The binder covers a helical surface of a DUF86 domain-containing protein from Oceanospirillales, where acidic side chains and histidines lie among aromatic and aliphatic ones. The binder is a 114-residue nanobody, and both chains are numbered sequentially, without an antibody numbering scheme.

Target sequence: MTSTTILEATEKLDQFIHVLDDLYWESSQMEHKDILHNLARNLTDELIELHKVSIQDGHFKYEPISEQLRTISPQLAWLGDNLSMVARRTRTFSDAQPMVREIQMLIN

Starting nanobody: QVQLVETGGGLVQPGGSLRLSCTASGFLIRLYFMTWYRQAPGKQRELVAVIGRRGNGANYTDSVRGRFTISRDNTKNMVYLQMNSLKPEDTAVYYCNVDDGDSWGQGTQVTVSS

Structure prediction before any mutation:
């Protein structure tokens, strides 16, 4: 049983956005780039909302704030299922694989 | 409020160089891909270059690849476009923006003429 704090969620979202950027620049297909860009933009919007929370409240349990965050679940699931086709480098694949599942659990 | 101020344009001869600057305020550019666009008289605004959040990747429209270089300084909240080997077809008003942004600055005029 895991309860993720606002501070922890902020760190995980930030790290995952960086991985999405790496995947974006590695990707050769425009369809993959569009998915990665959409994921990164929606998660950035959530990160912006989390940065508005007082530093004193960072230890409280994280709950998703933005309504559009639920709209990216299908694309996030697609990425998890297709990561081997999207990630061209072994390091990027290894970084991304656990994070996709982690973010799926975080935003549900 | 989001504000973008473009500078560095001017009149230059073919083969010359210019460096454009974009100063952003009202948001942190480090959170976004940043983009340069240009618009020639009577034409639609077109993408010129895009740069990733950390400067870790960039892409260019084919007509400027190899001649233009986009860069950013996230600590100064600034984006740049180094334009080399300028051609008359590069004549346009140049705009920067956040990727998918709705707020536009005045732009900076680049005129390449012999």
């Amino acid at each position: 049983m895991t309860s993720t704090t606002i501070l922890e969620a902020t760190e995980k979202l930030d790290q995952f956005i960086h991985v999405l950027d790496d995947l974006y620049w590695e990707s050769s297909q425009m369809e993959h780039k569009d998915i990665l860009h959409n994921l990164a933009r929606n998660l950035t919007d959530e990160l912006i909302e989390l940065h508005k929370v007082s530093i004193q409240d960072g230890h409280f349990k994280y709950e998703p704030i933005s309504e559009q965050l639920r709209t990216i679940s299908p694309q996030l699931a697609w990425l998890g299922d297709n990561l081997s086709m999207v990630a061209r480098r072994t390091r990027t694949f290894s970084d991304a694989q656990p994070m996709v599942r982690e973010i799926q659990m975080l935003i549900n | 409020q989001v504000q973008l101020v473009e500078t560095g344009g001017g009149l230059v001869q073919p083969g010359g160089s210019l460096r454009l600057s974009c100063t952003a305020s009202g948001f942190l550019i480090r959170l976004y891909f940043m983009t340069w666009y240009r618009q020639a008289p009577g034409k639609q605004r077109e993408l010129v270059a895009v740069i990733g959040r950390r400067g870790n990747g960039a892409n260019y429209t084919d007509s400027v690849r190899g001649r233009f270089t986009i860069s950013r300084d996230n600590t100064k909240n600034m984006v740049y476009l180094q334009m080399n080997s300028l051609k008359p077809e590069d004549t346009a008003v140049y705009y920067c923006n956040v990727d998918d942004g709705d707020s536009w600055g005045q732009g900076t005029q680049v005129t390449v003429s012999s």

All structures and binding effects described here are computed and have yet to be confirmed by experiment. Each candidate is made from, and compared with, the best design so far, called the parent.

In the starting model, the binder's CDR1 loop rests L31 on target I48 and F33 on target Y24, W25 and H37. In CDR2, R53 lies against target I17 and forms a salt bridge with D21, R54 lies against target H18 and pairs with D22, and N56 hydrogen-bonds to that same aspartate. In CDR3, D99 hydrogen-bonds to target H37 and D100 pairs with target R41.

The affinity of L31Q+A58K is estimated to be far lower than the parent's. Binder L31 loses its aliphatic character beside target I48, while A58, at the edge of target W25, becomes long and charged. Either could suit these nonpolar surfaces poorly, but the model finds no reliable placement from which to judge.

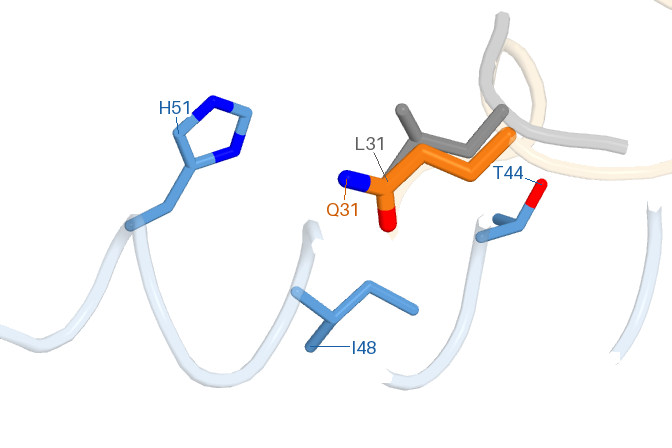
L31Q beside target T44, I48 and H51, with the old side chain in gray, the new in orange and target residues in blue. Here and below, any dashes link polar atoms that lie close in one sampled model; the text counts only contacts that most of the models share.

In our computational screen, L31Y+D99E is predicted to strengthen binding greatly. Where leucine rests only on target I48, tyrosine spans T44, I48 and H51 and hydrogen-bonds to the histidine. Binder E99 keeps the bond to target H37, while R53 loses its packing against target D21. The broad ring with its polar tip is the likelier source of the gain, though it is not tested alone. This candidate becomes the parent.

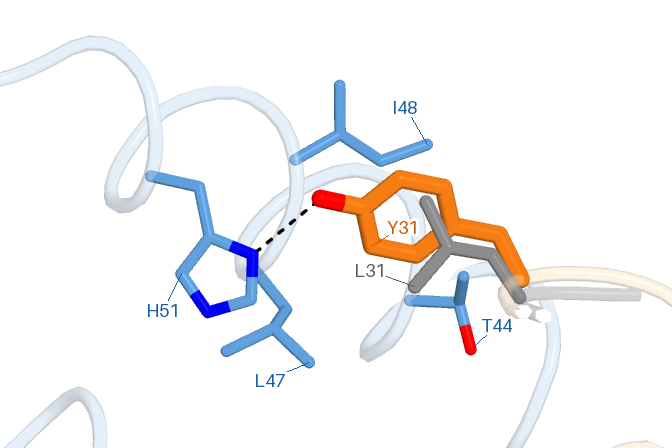
L31Y with target T44, L47, I48 and H51.

Versus the parent, L28D+R30Y is expected to bind about equally well. Binder position 28 has no lasting contact in either form. Replacing R30, which grazes target H51, gives a tyrosine that hydrogen-bonds to target D14 and lies on H18, and binder Y31 extends to target L47. These added contacts bring no clear benefit, and the parent stands.

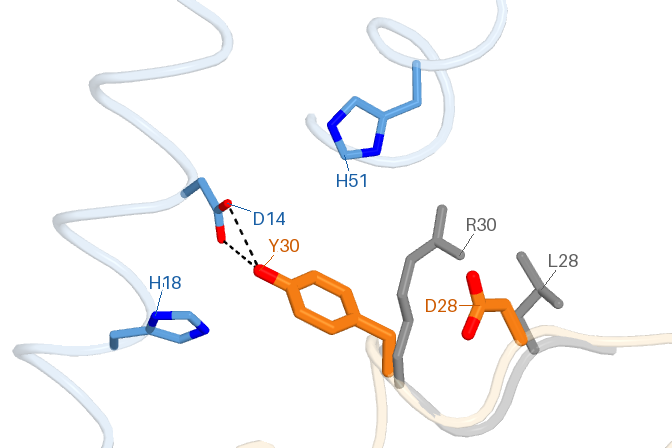
R30Y and L28D with target D14, H18 and H51.

The estimated affinity of R30Y+V50E+A58S is close to the parent's. Binder Y30 again bonds to target D14. In CDR2, E50 reaches farther than valine and settles against target W25, while S58 only brushes that ring, as alanine does. The edits are not carried forward.

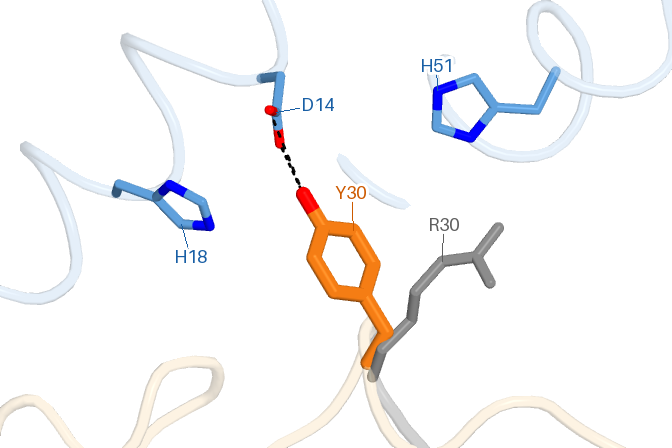
R30Y with target D14, H18 and H51.

The screen predicts stronger binding for R30Y+V50E+G52D. The first two edits repeat their contacts with target D14 and W25. Binder G52 scarcely meets W25, whereas aspartate lies against target D21 and W25 and hydrogen-bonds to the tryptophan. Binder Y31, R53 and N59 gain packing on target L47, D21 and W25 respectively, although N56 loses its bond to target D22.

Comparison with the preceding candidate points toward G52D, without isolating it, since A58S is also absent. The snugger fit may outweigh the repulsion expected between binder D52 and target D21. All three edits enter the new parent.

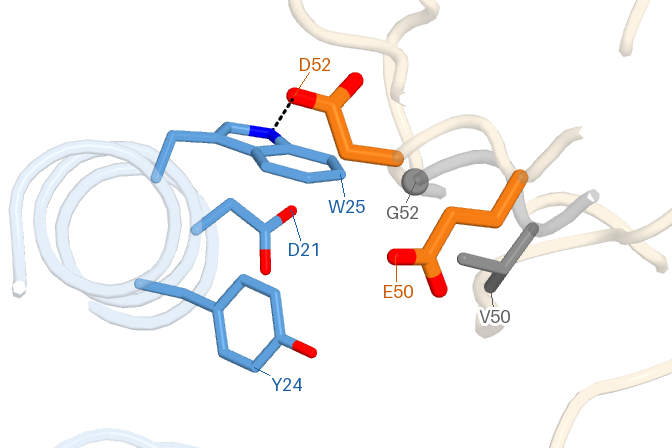
G52D and V50E with target D21, Y24 and W25.

Y31T+D52G+R53T is expected to bind far worse than the parent, and no dependable complex emerges. The edits remove the ring over target T44, L47, I48 and H51, the hydrogen bond to target W25 and the salt bridge to target D21. With all three side chains shortened at once, the loss cannot be apportioned.

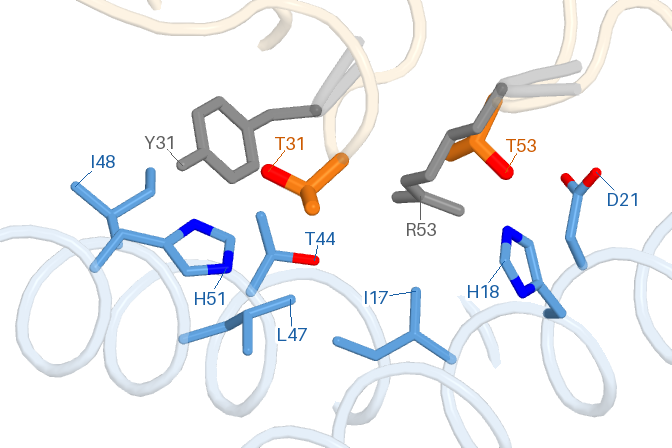
Y31T and R53T with target I17, H18, D21, T44, L47, I48 and H51.

For E50F+R53Y, estimated affinity falls far below the parent's, and the binder's position becomes uncertain. Phenylalanine might suit target W25 chemically, but it is bulkier than the glutamate it replaces. Tyrosine cannot reproduce the charge pairing of binder R53 with target D21, which may be the greater cost.

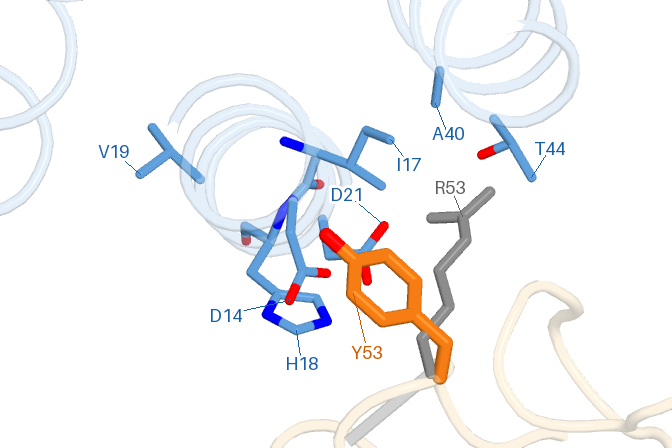
R53Y laid onto the parent's pose, with target D14, I17, H18, V19, D21, A40 and T44.

E50R+G57A is predicted to weaken binding. Binder R50 hydrogen-bonds to target Y24 instead of resting on W25, while A57 meets W25 more fully than glycine does. Binder E99 loses its bond to target H37, and D52 no longer brings its charge close to target D21. The contacts are mixed and do not clearly explain the decline.

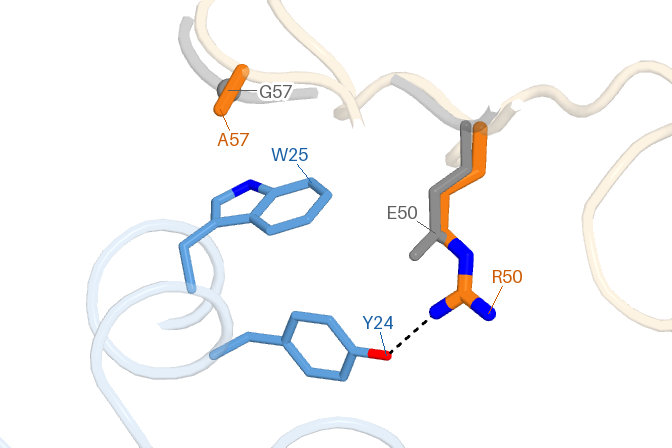
E50R and G57A with target Y24 and W25.

Against the parent, Y32F+R53M is modelled as a far poorer binder, with no settled orientation. Binder Y32 only skims target I48, and the edit removes just its hydroxyl. Methionine offers a flexible chain for target I17 but no charge for D21, making the lost salt bridge the more plausible cause.

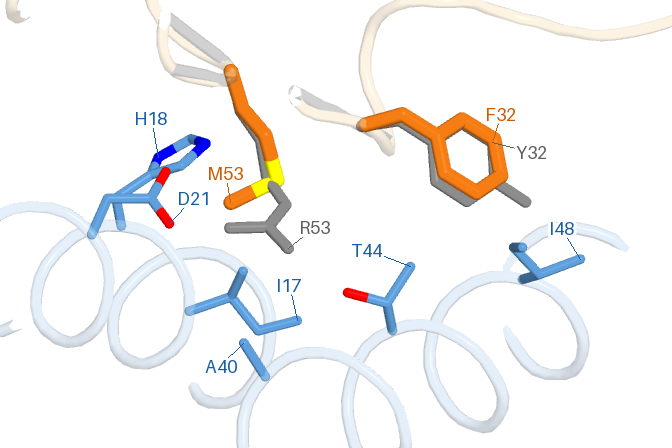
R53M and Y32F laid onto the parent's pose, with target I17, H18, D21, A40, T44 and I48.

The computed affinity of Y31A+G57Y is much lower than the parent's, and the complex cannot be placed with confidence. Alanine is too short to cover the target patch from T44 to H51. Meanwhile a large ring replaces a CDR2 glycine beside target W25, where it could crowd the interface or strain the loop.

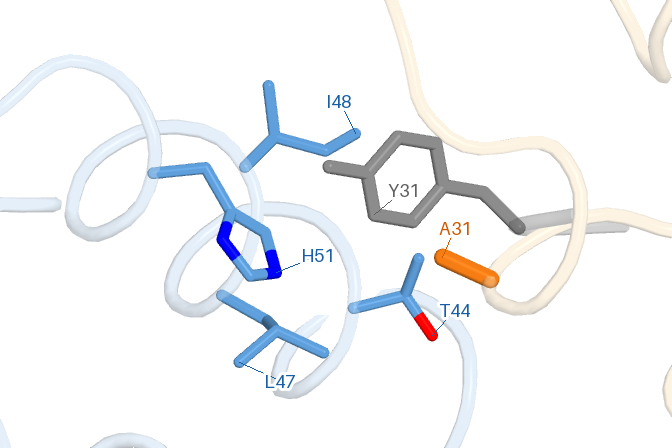
Y31A with target T44, L47, I48 and H51.

The screen predicts that R53Y+G57F greatly weakens binding, again without a trustworthy arrangement. Binder Y31 is intact here, but the charge facing target D21 is gone and glycine again gives way to a ring near target W25. Both changes resemble ones in earlier unfavorable candidates, so either may contribute.

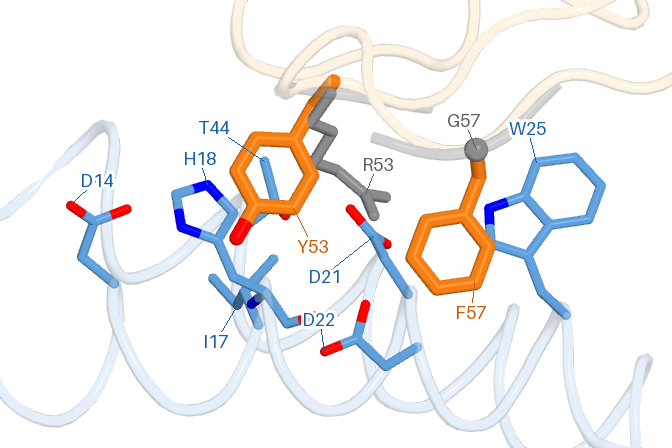
R53Y and G57F laid onto the parent's pose, with target D14, I17, H18, D21, D22, W25 and T44.

Y31L+F33Y+R53K is expected to bind much worse than the parent, and its contacts cannot be read reliably. Leucine restores the smaller starting residue opposite target I48, and F33Y adds a hydroxyl to a ring lying on target D21, Y24 and W25. Lysine keeps the positive charge but lacks arginine's flat, multiply bonding head. Preserving that charge is not enough in this combination.

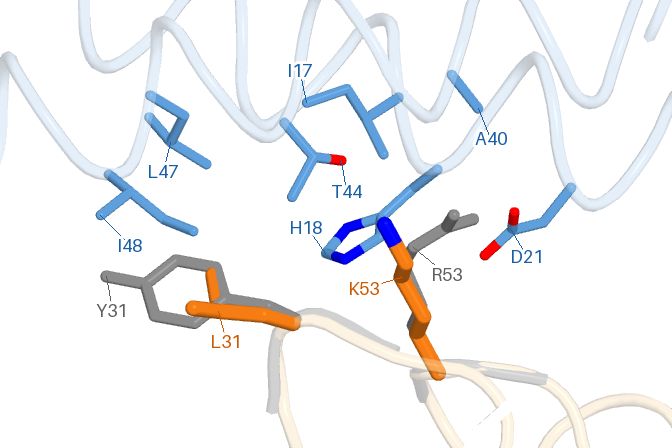
R53K and Y31L laid onto the parent's pose, with target I17, H18, D21, A40, T44, L47 and I48.

The affinity of R53Y+R54H is estimated to be far below the parent's, with no convincing fit to the target. The two binder arginines pair with target D21 and D22. Tyrosine and a mostly neutral histidine probably leave both acids without a countercharge.

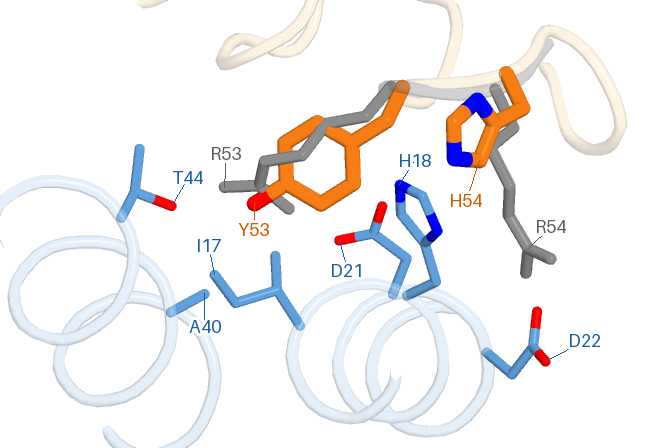
R53Y and R54H laid onto the parent's pose, with target I17, H18, D21, D22, A40 and T44.

Y31F+D52N+D100E is predicted to weaken binding sharply. Binder F31 covers the same target patch as tyrosine but cannot hydrogen-bond to H51. Binder N52 stays on target W25 but loses the hydrogen bond to it and the contact with target D21. In CDR3, E100 keeps the bond to target H37 but not the salt bridge to R41, and E99 loses its own bond to H37. These conservative edits together strip away several polar links, which seems to outweigh any relief of charge repulsion.

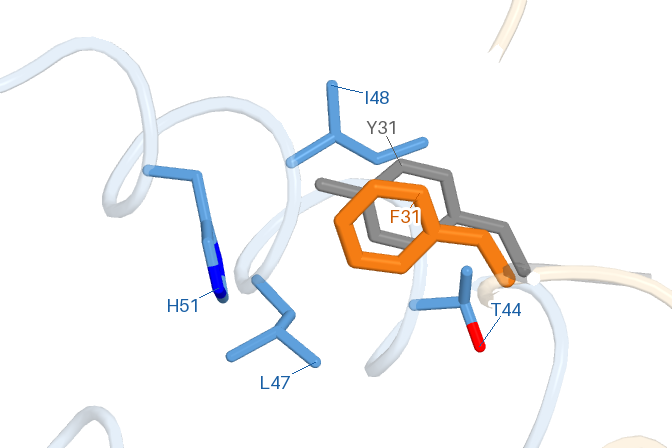
Y31F with target T44, L47, I48 and H51.

Versus the parent, R53V+R54S is modelled to bind far worse, and no well-defined complex results. Both replacements are short and uncharged. They probably cannot reach across target I17 and H18, and neither can form a salt bridge with target D21 or D22.

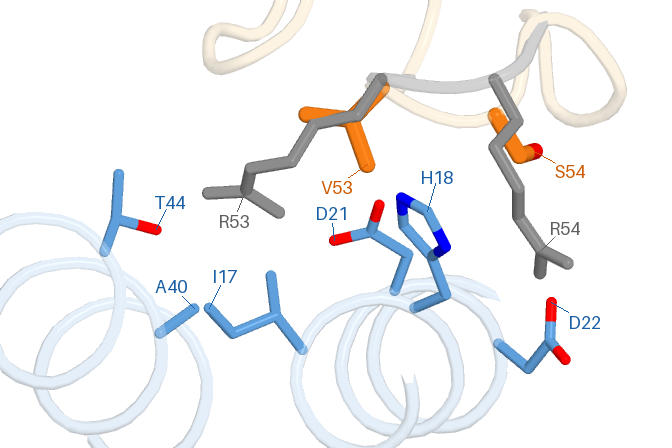
R53V and R54S laid onto the parent's pose, with target I17, H18, D21, D22, A40 and T44.

The estimated affinity of D52G+D100N is lower than the parent's. Glycine gives up the packing and hydrogen bond at target W25. Binder N100 only grazes target H37, losing both the bond to it and the salt bridge to target R41. Binder N56 regains its bond to target D22, but this apparently does not compensate.

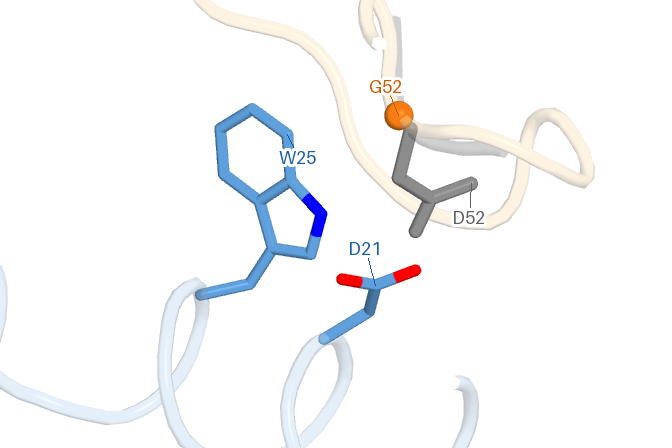
D52G with target D21 and W25.

In the screen, R54L+A58S is predicted to strengthen binding. Leucine keeps arginine's contact with target H18 while giving up the salt bridge to D22, and binder S58 remains marginal to target W25. Binder Y30 now also lies on target H18, and R53 adds a backbone hydrogen bond to target D21, though E99 loses its bond to target H37. A compact nonpolar residue may let the loops close more snugly around H18, although the serine could also contribute. Both edits are carried into the new parent.

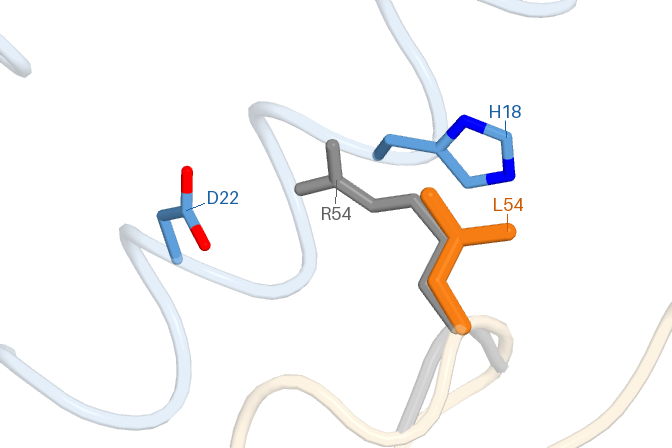
R54L with target H18 and D22.

I51Y+N59A is expected to bind far worse than this parent, and the model cannot seat it reliably. Alanine shortens binder N59, which rests on target W25. Binder I51 hardly meets that ring, but this position usually points into the nanobody's core, so tyrosine may disturb the support for CDR2.

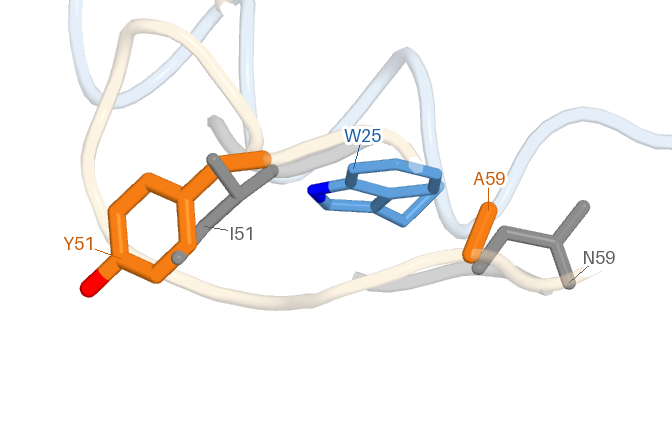
N59A and I51Y laid onto the parent's pose, with target W25.

The best design overall is therefore the parent produced by R54L+A58S. It carries R30Y+L31Y+V50E+G52D+R54L+A58S+D99E, has a confidently modelled interface and is predicted to bind far better than the start.

Final nanobody: QVQLVETGGGLVQPGGSLRLSCTASGFLIYYYFMTWYRQAPGKQRELVAEIDRLGNGSNYTDSVRGRFTISRDNTKNMVYLQMNSLKPEDTAVYYCNVEDGDSWGQGTQVTVSS

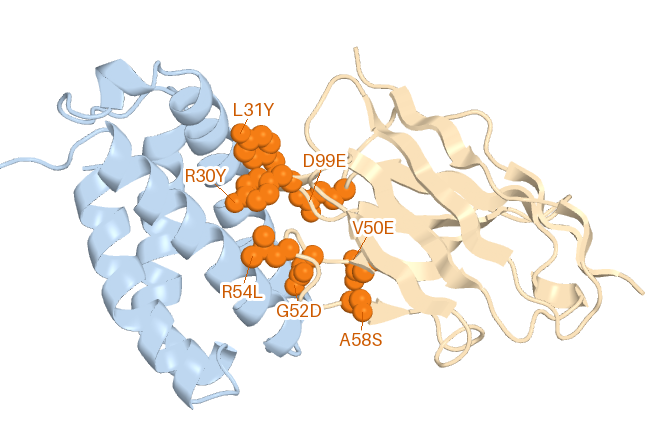
The final complex, with the target in pale blue, the binder in pale orange and side chains that differ from the start as orange spheres.

For this target, the predictions favor a tyrosine at binder position 31, covering target T44, L47, I48 and H51 and hydrogen-bonding to the histidine. They favor arginine at 53, lying along target I17 and H18 and pairing with D21. Every candidate that replaces it fares far worse, although none changes it alone. Around target W25, they favor close packing from binder F33, E50, D52 and N59, with the aspartate supplying a hydrogen bond despite the acids nearby.

Target H18 is well served by binder Y30, which also bonds to target D14, and by leucine at 54, so a salt bridge to target D22 appears dispensable. Acidic residues at binder 99 and 100 maintain contact with target H37. The combinations to avoid, on these predictions, are those that shrink Y31 or remove its hydroxyl, replace R53, give up the polar contacts of D52 and D100 together, or put large rings at binder positions 50, 51 or 57.